The binder in this example covers a largely helical surface of a DUF4154 domain-containing protein from Oxalobacteraceae, where aromatic and aliphatic side chains lie near a positively charged arginine.

Target sequence: MTTRRHTPWRLRYWASSLLAALSASLPAWPLAEEMAVPEQQIKAAYILNFTRYASWPGPALADPRAPLVICLMGQGAADIARQLQNRAAGGRPLELRTPARIEDTGECHAIYLGQGERQRQSALLARLRDQAVLTIGDSSSFLADGGIINMMLVEGSIRFEVNLAAAKRSGMSLNPRVLALADRVLGGASK

Starting minibinder, 64 residues: MSPEIARDLEELRAARRRGDAERASELRRRLFDYDPEYFQILIDFGAIPPNAEDGYEEYDLPLQ

Computed backbone of the complex, before any changes:
Amino acid sequence: MTTRRHTPWRLRYWASSLLAALSASLPAWPLAEEMAVPEQQIKAAYILNFTRYASWPGPALADPRAPLVICLMGQGAADIARQLQNRAAGGRPLELRTPARIEDTGECHAIYLGQGERQRQSALLARLRDQAVLTIGDSSSFLADGGIINMMLVEGSIRFEVNLAAAKRSGMSLNPRVLALADRVLGGASK
Amino acid sequence: MSPEIARDLEELRAARRRGDAERASELRRRLFDYDPEYFQILIDFGAIPPNAEDGYEEYDLPLQ
Repeated sequence: MTTRRHTPWRLRYWASSLLAALSASLPAWPLAEEMAVPEQQIKAAYILNFTRYASWPGPALADPRAPLVICLMGQGAADIARQLQNRAAGGRPLELRTPARIEDTGECHAIYLGQGERQRQSALLARLRDQAVLTIGDSSSFLADGGIINMMLVEGSIRFEVNLAAAKRSGMSLNPRVLALADRVLGGASK
Repeated sequence: MSPEIARDLEELRAARRRGDAERASELRRRLFDYDPEYFQILIDFGAIPPNAEDGYEEYDLPLQ
């Protein structure tokens, strides 16, 4: 249990408010950067959580000790990879790769394709169409090209959409409760 | 999402905007009691803060 005692925190809130104000006023931190989470850090968290709540078909990932291979390509990939180092998905270690070519994605369990890859996006997603790979992007055409999850950063928060038909073609599934949080689910009834 | 959970999430957001810490803590406890696994998913995807205390804390960010 992660809950703390709640009843007397009104006094604690008053004192915490003073500490929070003091922290916010310290000149050692650039206010804009210190008060906002960098975009790539937020994306890394969502990518990790998508993999924690996804299921791969058949023998894929049957060995619980085998690493989950996350491939990261395009804009922001190196920064996201740094944010994911030393993390795990449900006790399974991660192996992070930054392939230079779409031909080098054959062992990926999940792929993040950042912006700046529009010319390769359609080719990559066609190559992966029937493969057991969780595809994650952040461009407006990603789901239409056959991707599974598209992320959108809206006012400091991540929103996402899911192409359930694409997931089913790949033999992938997502936890229904995660699907319920998507802005849109194509090929499904959750919204 | 059940109607009870959706309703309590909206009220939790409203209580946080008002700074009503007691109401926010109560709603957070109720959300946990309904379905602890779903509660963790709500935290992981930024619908609920990971810490019961309201304020300028990084738990409003979806990082682990």

All structures and binding changes described here are computed predictions, not measurements.

At the start, the binder relies mainly on its third helix. Its Phe45 rests among target residues Tyr46, Asn49, Phe50, Tyr53, Phe160, Val178 and Leu181, and its Asp44 hydrogen-bonds to the target's Asn49 and Tyr53. The target's Arg177 touches binder residues Tyr38 and Ile41 and forms a salt bridge with binder Asp35. Every substitution below is in the binder, and each variant is built on and compared with the current lead, initially this starting design.

## Variant 1: positions 16 and 39

Arg16Lys + Phe39Arg is predicted to bind much more tightly. In the first helix, Arg16 has no lasting contact, whereas Lys16 hydrogen-bonds to the target backbone at Ala180 and Ala182. Backbone carbonyls are natural partners for a lysine amino group. Position 39, in the third helix, makes no steady contact in either form. The binder shifts, bringing its Met1 and Leu9 against target Pro176 and Leu9 against Arg177 as well. The new first-helix contacts plausibly explain the gain, though neither substitution is tested alone. This variant becomes the current lead.

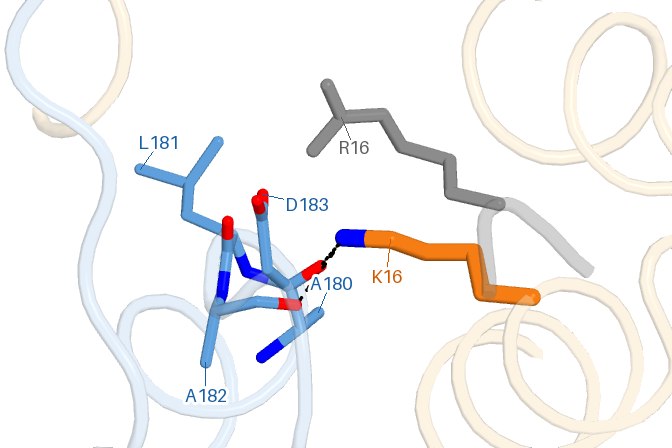
Arg16Lys beside target residues Ala180 to Asp183, with the old binder laid onto the new pose, the old side chain gray, the new one orange and the target's residues blue. Each close-up shows one of several predicted models, with close polar atoms joined by dashes; some don't hold up in repeat predictions, and the text doesn't count them.

## Variant 2: positions 12 and 62

With Leu12Arg + Pro62Ser, predicted binding is weaker. Leu12 in the first helix lies against target Ala180, which Arg12 only grazes, and the binder's Lys16 loses its hydrogen bond to that residue. In the tail, Ser62 brushes target Arg159 and Asp183, where proline has no steady contact. A charged side chain is probably a poor cover for alanine's methyl group. The lead is unchanged.

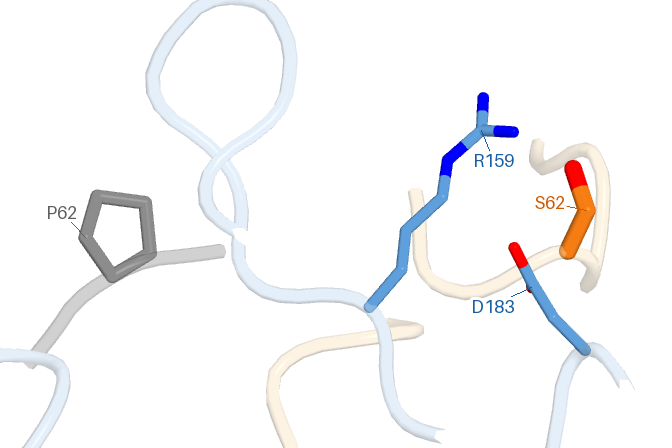
Pro62Ser near target Arg159 and Asp183, with the old binder laid onto the new pose.

## Variant 3: positions 34 and 53

Tyr34Thr + Glu53Arg is predicted to bind more tightly. Binder position 34 lies in the second helix and position 53 in a loop, and neither holds a contact with the target before or after. The pose shifts, so the effect may be indirect, but the contacts do not explain it. Both substitutions are carried forward, joining Lys16 and Arg39 in the current lead.

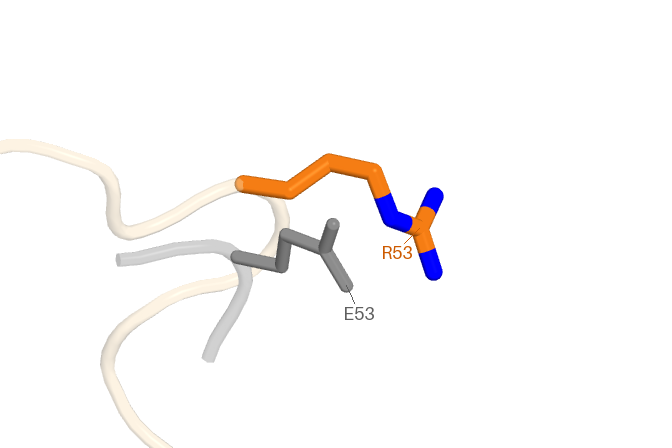
Glu53Arg in the binder, with no target residue near enough to draw.

## Variant 4: positions 10 and 35

For Glu10Asp + Asp35Tyr, predicted binding is far weaker. Position 10 in the first helix stays off the target. Asp35, in a loop, pairs its carboxylate with target Arg177, while the uncharged Tyr35 makes no steady contact, and the binder adopts a different pose. Loss of the salt bridge is the likelier cause. Neither substitution is kept.

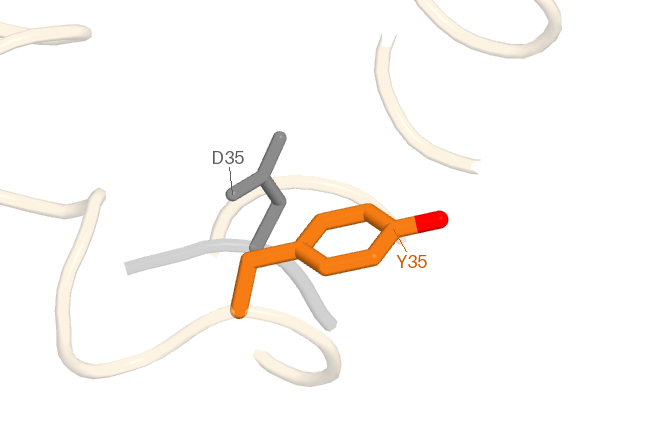
Asp35Tyr, with the old binder laid onto the new pose and no target residue in range.

## Variant 5: positions 9 and 45

Leu9Lys + Phe45Tyr is predicted to bind much more weakly, and no reliable pose emerges, so only the old contacts can guide us. Leu9 lies against target Pro176 and Arg177, where lysine would bring like charges together. Phe45 occupies the largely hydrophobic pocket, where an added hydroxyl might lack room or a partner. Either could be responsible, and the lead stands.

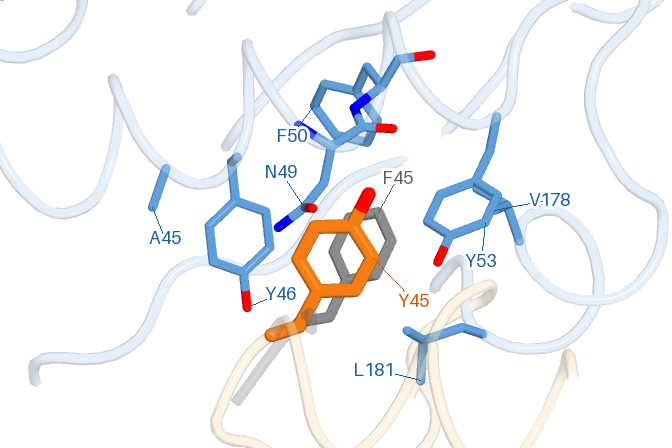
Phe45Tyr among target residues including Tyr46, Phe50, Tyr53 and Leu181, with the variant laid onto the earlier pose.

## Variant 6: positions 37 and 44

Glu37Asp + Asp44Asn leaves predicted binding about the same. In the lead, Glu37 of the third helix forms a salt bridge with target Arg177 and a hydrogen bond with Asn175. The shorter aspartate keeps only the interaction with Arg177. Asn44 retains the hydrogen bonds to target Asn49 and Tyr53, though it loses the packing on Tyr53, suggesting that position 44 needs no charge. The variant is not adopted.

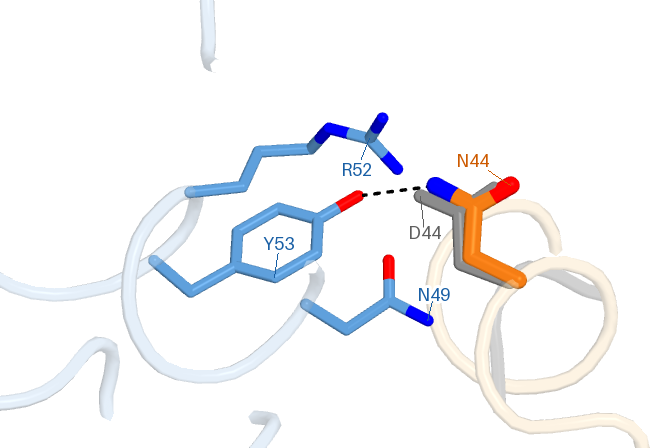
Asp44Asn beside target Asn49, Arg52 and Tyr53.

## Variant 7: positions 10 and 62

Glu10Arg + Pro62Leu is predicted to bind about as tightly as the lead. Position 10 remains out of contact despite the charge reversal. Pro62 only brushes target Arg159 and Leu181, and Leu62 just as lightly touches target His6. Both positions appear peripheral, and the lead is retained.

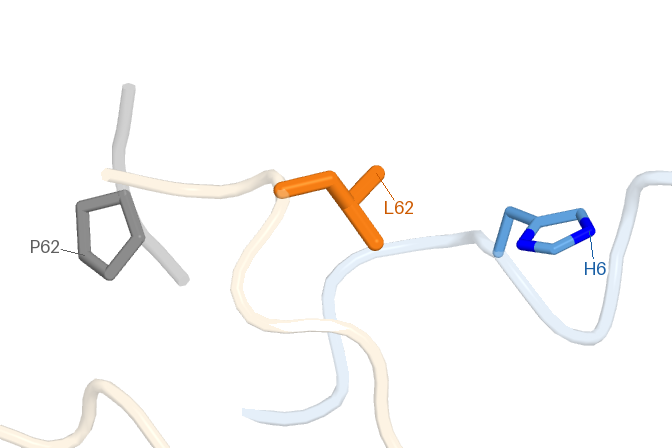
Pro62Leu near target His6, with the old binder laid onto the new pose.

## Variant 8: positions 16 and 63

Predicted binding is weaker with Lys16Leu + Leu63Trp. Leu16 meets target Val185, but its side chain cannot make lysine's hydrogen bonds to Ala180 and Ala182. In the tail, a faint touch on target Arg159 gives way to Trp63 lying against Leu181. The binder shifts and gains contacts through its Arg13, Arg17 and Arg28, but its Phe45 loses both target Phe160 and a backbone hydrogen bond to Tyr46. The new contacts apparently fail to repay these losses, and the variant is set aside.

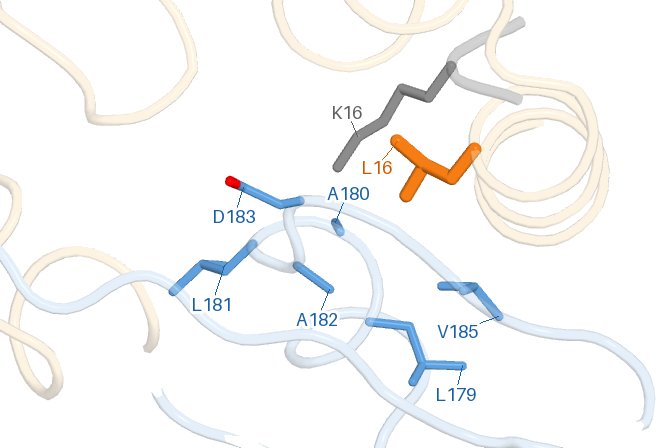
Lys16Leu beside target residues Leu179 to Asp183 and Val185.

## Variant 9: positions 12 and 62

Leu12Met + Pro62Met makes little difference to predicted binding. Met12 covers target Ala180 as leucine does, while Met62 gives up proline's slight contacts. Set beside the arginine of variant 2, this suggests that position 12 suits a nonpolar side chain, with some freedom of shape. The lead stays as it is.

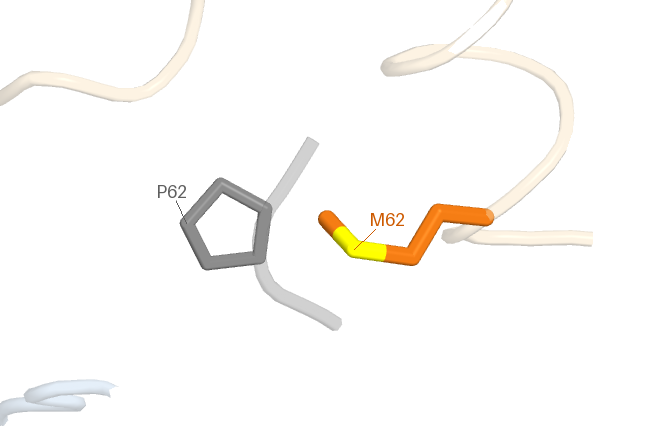
Pro62Met, with the old binder laid onto the new pose and no target residue close enough to show.

## Variant 10: positions 9 and 64

Leu9Arg + Gln64Leu is predicted to bind far more weakly. Arg9 still reaches target Pro176 and Arg177, and the terminal residue moves from target Asp183 to Ala180 and Leu181. The pose shifts, and the binder's Arg13 loses its contacts with target Leu179 and Ala180. As in variant 5, a positive charge near Arg177 is suspect, although Leu64 might also be displacing Arg13. The pair is discarded.

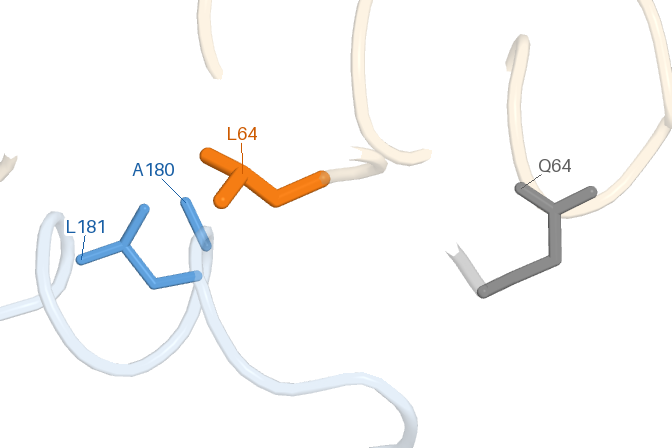
Gln64Leu beside target Ala180 and Leu181, with the old binder laid onto the new pose.

## Variant 11: positions 9 and 13

With Leu9Ala + Arg13Glu, the binder is predicted to bind more weakly. Both first-helix positions keep their target partners: Pro176 and Arg177 for residue 9, and Leu179, Ala180 and Val185 for residue 13. The shifted pose even adds contacts from binder Glu10 and Leu42, so the contacts alone do not explain the decline. The smaller side chains may bury less surface, or the charge reversal may matter. The lead is kept.

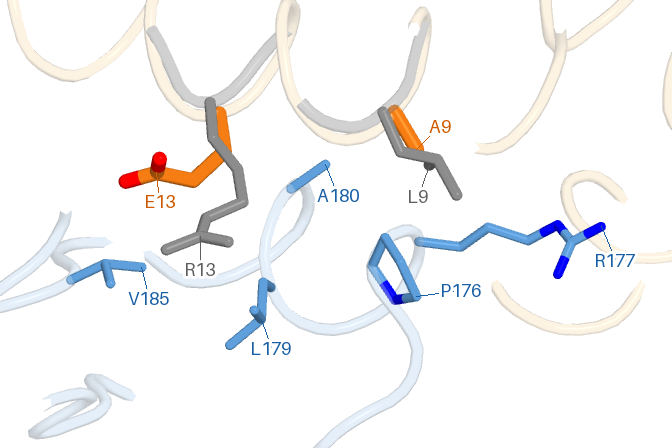
Leu9Ala + Arg13Glu against target Pro176, Arg177, Leu179, Ala180 and Val185, with the old binder laid onto the new pose.

## Variant 12: positions 40 and 62

Gln40Arg + Pro62Lys leaves predicted binding essentially unchanged. Glutamine and arginine at position 40, in the third helix, both just skim target Tyr53, and Lys62 has no lasting contact. Positive charge seems tolerated at these fringe positions, but offers no reason to replace the lead.

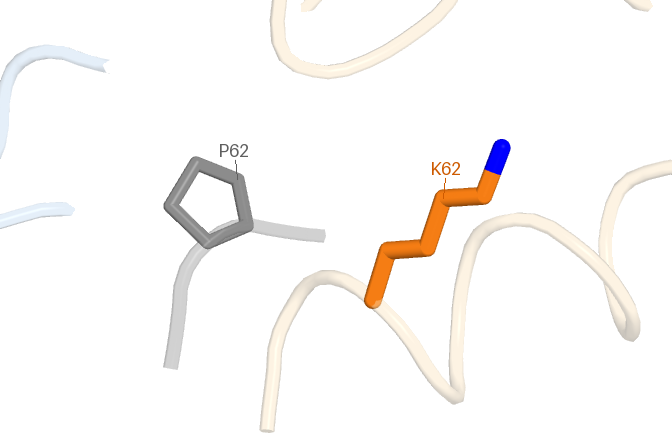
Pro62Lys, with the old binder laid onto the new pose and no target residue nearby.

## Variant 13: positions 44 and 45

For Asp44Ala + Phe45Ile, predicted binding is weaker. Ala44 loses the hydrogen bonds to target Asn49 and Tyr53. Ile45 touches only target Tyr46 and Asn49, leaving behind Phe50, Tyr53, Phe160, Val178 and Leu181. The binder shifts so that its Tyr38, Ile41 and Leu42 meet Leu181. A short, branched side chain probably cannot fill the pocket as a phenyl ring does, though the lost hydrogen bonds may share the blame. Neither change is carried forward.

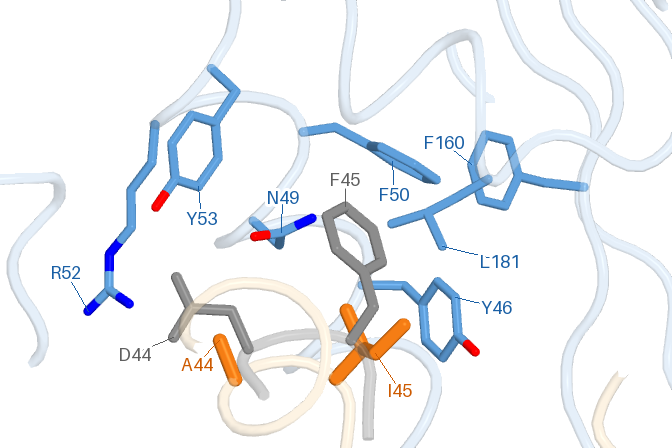
Asp44Ala + Phe45Ile beside target residues including Tyr46, Asn49, Phe50, Tyr53 and Phe160.

## Variant 14: positions 43 and 61

Ile43Glu + Leu61Ala is predicted to bind much as the lead does. Neither position 43 in the third helix nor position 61 in the tail engages the target, before or after, which probably explains why both hydrophobic side chains can be spared. The lead remains in place.

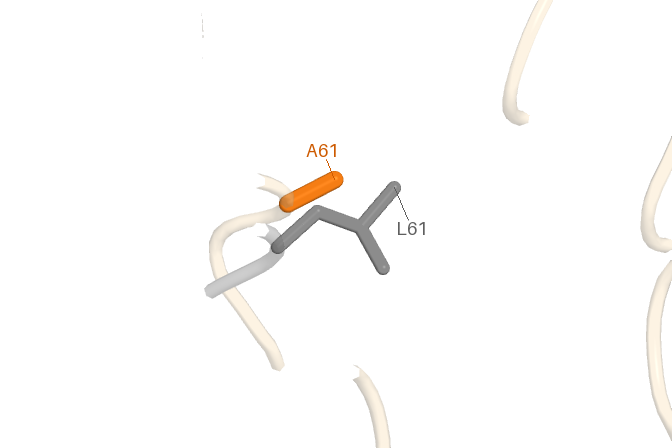
Leu61Ala in the binder, with no target residue within drawing range.

## Variant 15: positions 10 and 37

With Glu10Leu + Glu37Asp, predicted binding holds steady. Leu10, like glutamate, finds no steady partner. Although the pose shifts, Asp37 again keeps the salt bridge to target Arg177 and loses the hydrogen bond to Asn175, which therefore looks dispensable. The current lead continues.

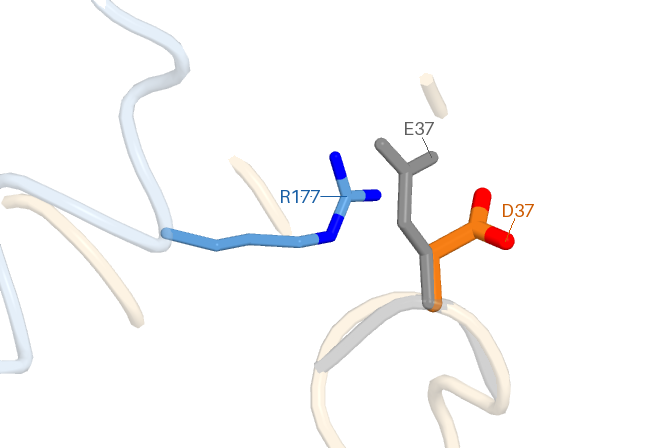
Glu37Asp beside target Arg177, with the old binder laid onto the new pose.

## Variant 16: positions 35 and 42

Asp35Ala + Leu42Gly is predicted to bind much more weakly, and the complex cannot be modelled with confidence. Alanine cannot form Asp35's salt bridge to target Arg177, echoing variant 4. Leu42 only grazes target Leu181, but glycine could destabilize the third helix, so the two effects cannot be separated. The variant is dropped.

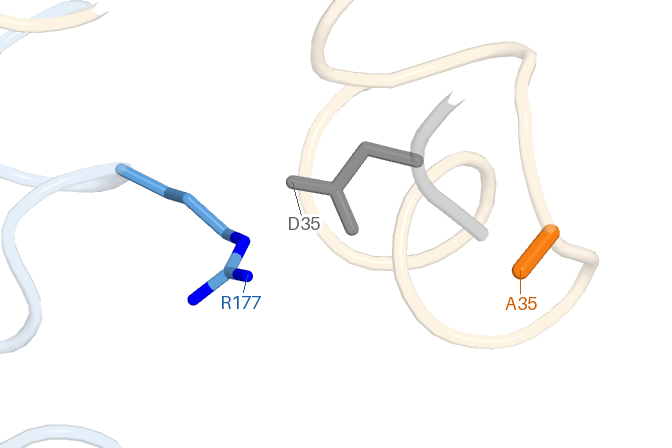
Asp35Ala beside target Arg177, with the variant laid onto the earlier pose.

## What the target asks of a binder

The best design is variant 3, which carries Arg16Lys + Tyr34Thr + Phe39Arg + Glu53Arg. It is predicted to bind much more tightly than the starting design, with a confidently modelled interface.

Final sequence: MSPEIARDLEELRAAKRRGDAERASELRRRLFDTDPEYRQILIDFGAIPPNARDGYEEYDLPLQ

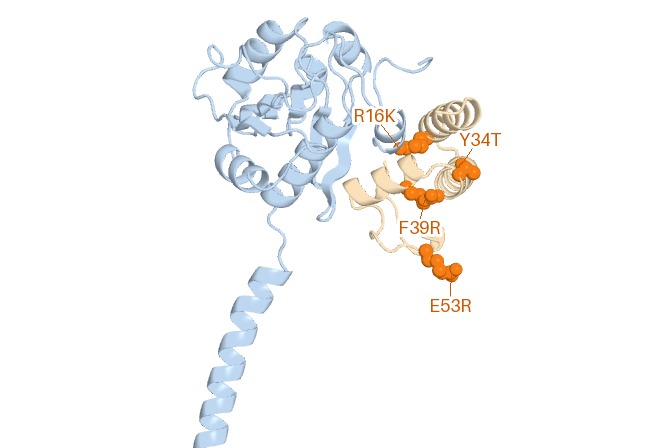
The final complex, with the target pale blue, the binder pale orange and the side chains that differ from the start as orange spheres.

Because substitutions come in pairs, the preferences of single positions are inferences. On the binder's third helix, the predictions favor phenylalanine at 45 in the pocket lined by target Tyr46, Phe50, Tyr53 and Phe160, next to a hydrogen-bonding aspartate or asparagine at 44. Around target Arg177, they favor aspartate at binder position 35 and either acidic residue at 37, with Tyr38 and Ile41 packing alongside.

On the first helix, they favor leucine at 9 against target Pro176 and Arg177, leucine or methionine at 12 over Ala180, arginine at 13 across Leu179, Ala180 and Val185, and lysine at 16 to hydrogen-bond with the target backbone. Binder Thr34, Arg39 and Arg53 accompany predicted gains without steady contacts of their own, while positions 10, 40, 43, 61 and 62 appear permissive.

The predictions argue against removing the acid at binder position 35, placing positive charge at 9 or 12, replacing the phenyl ring at 45, or trading the hydrogen bonds of Lys16 for hydrophobic contact.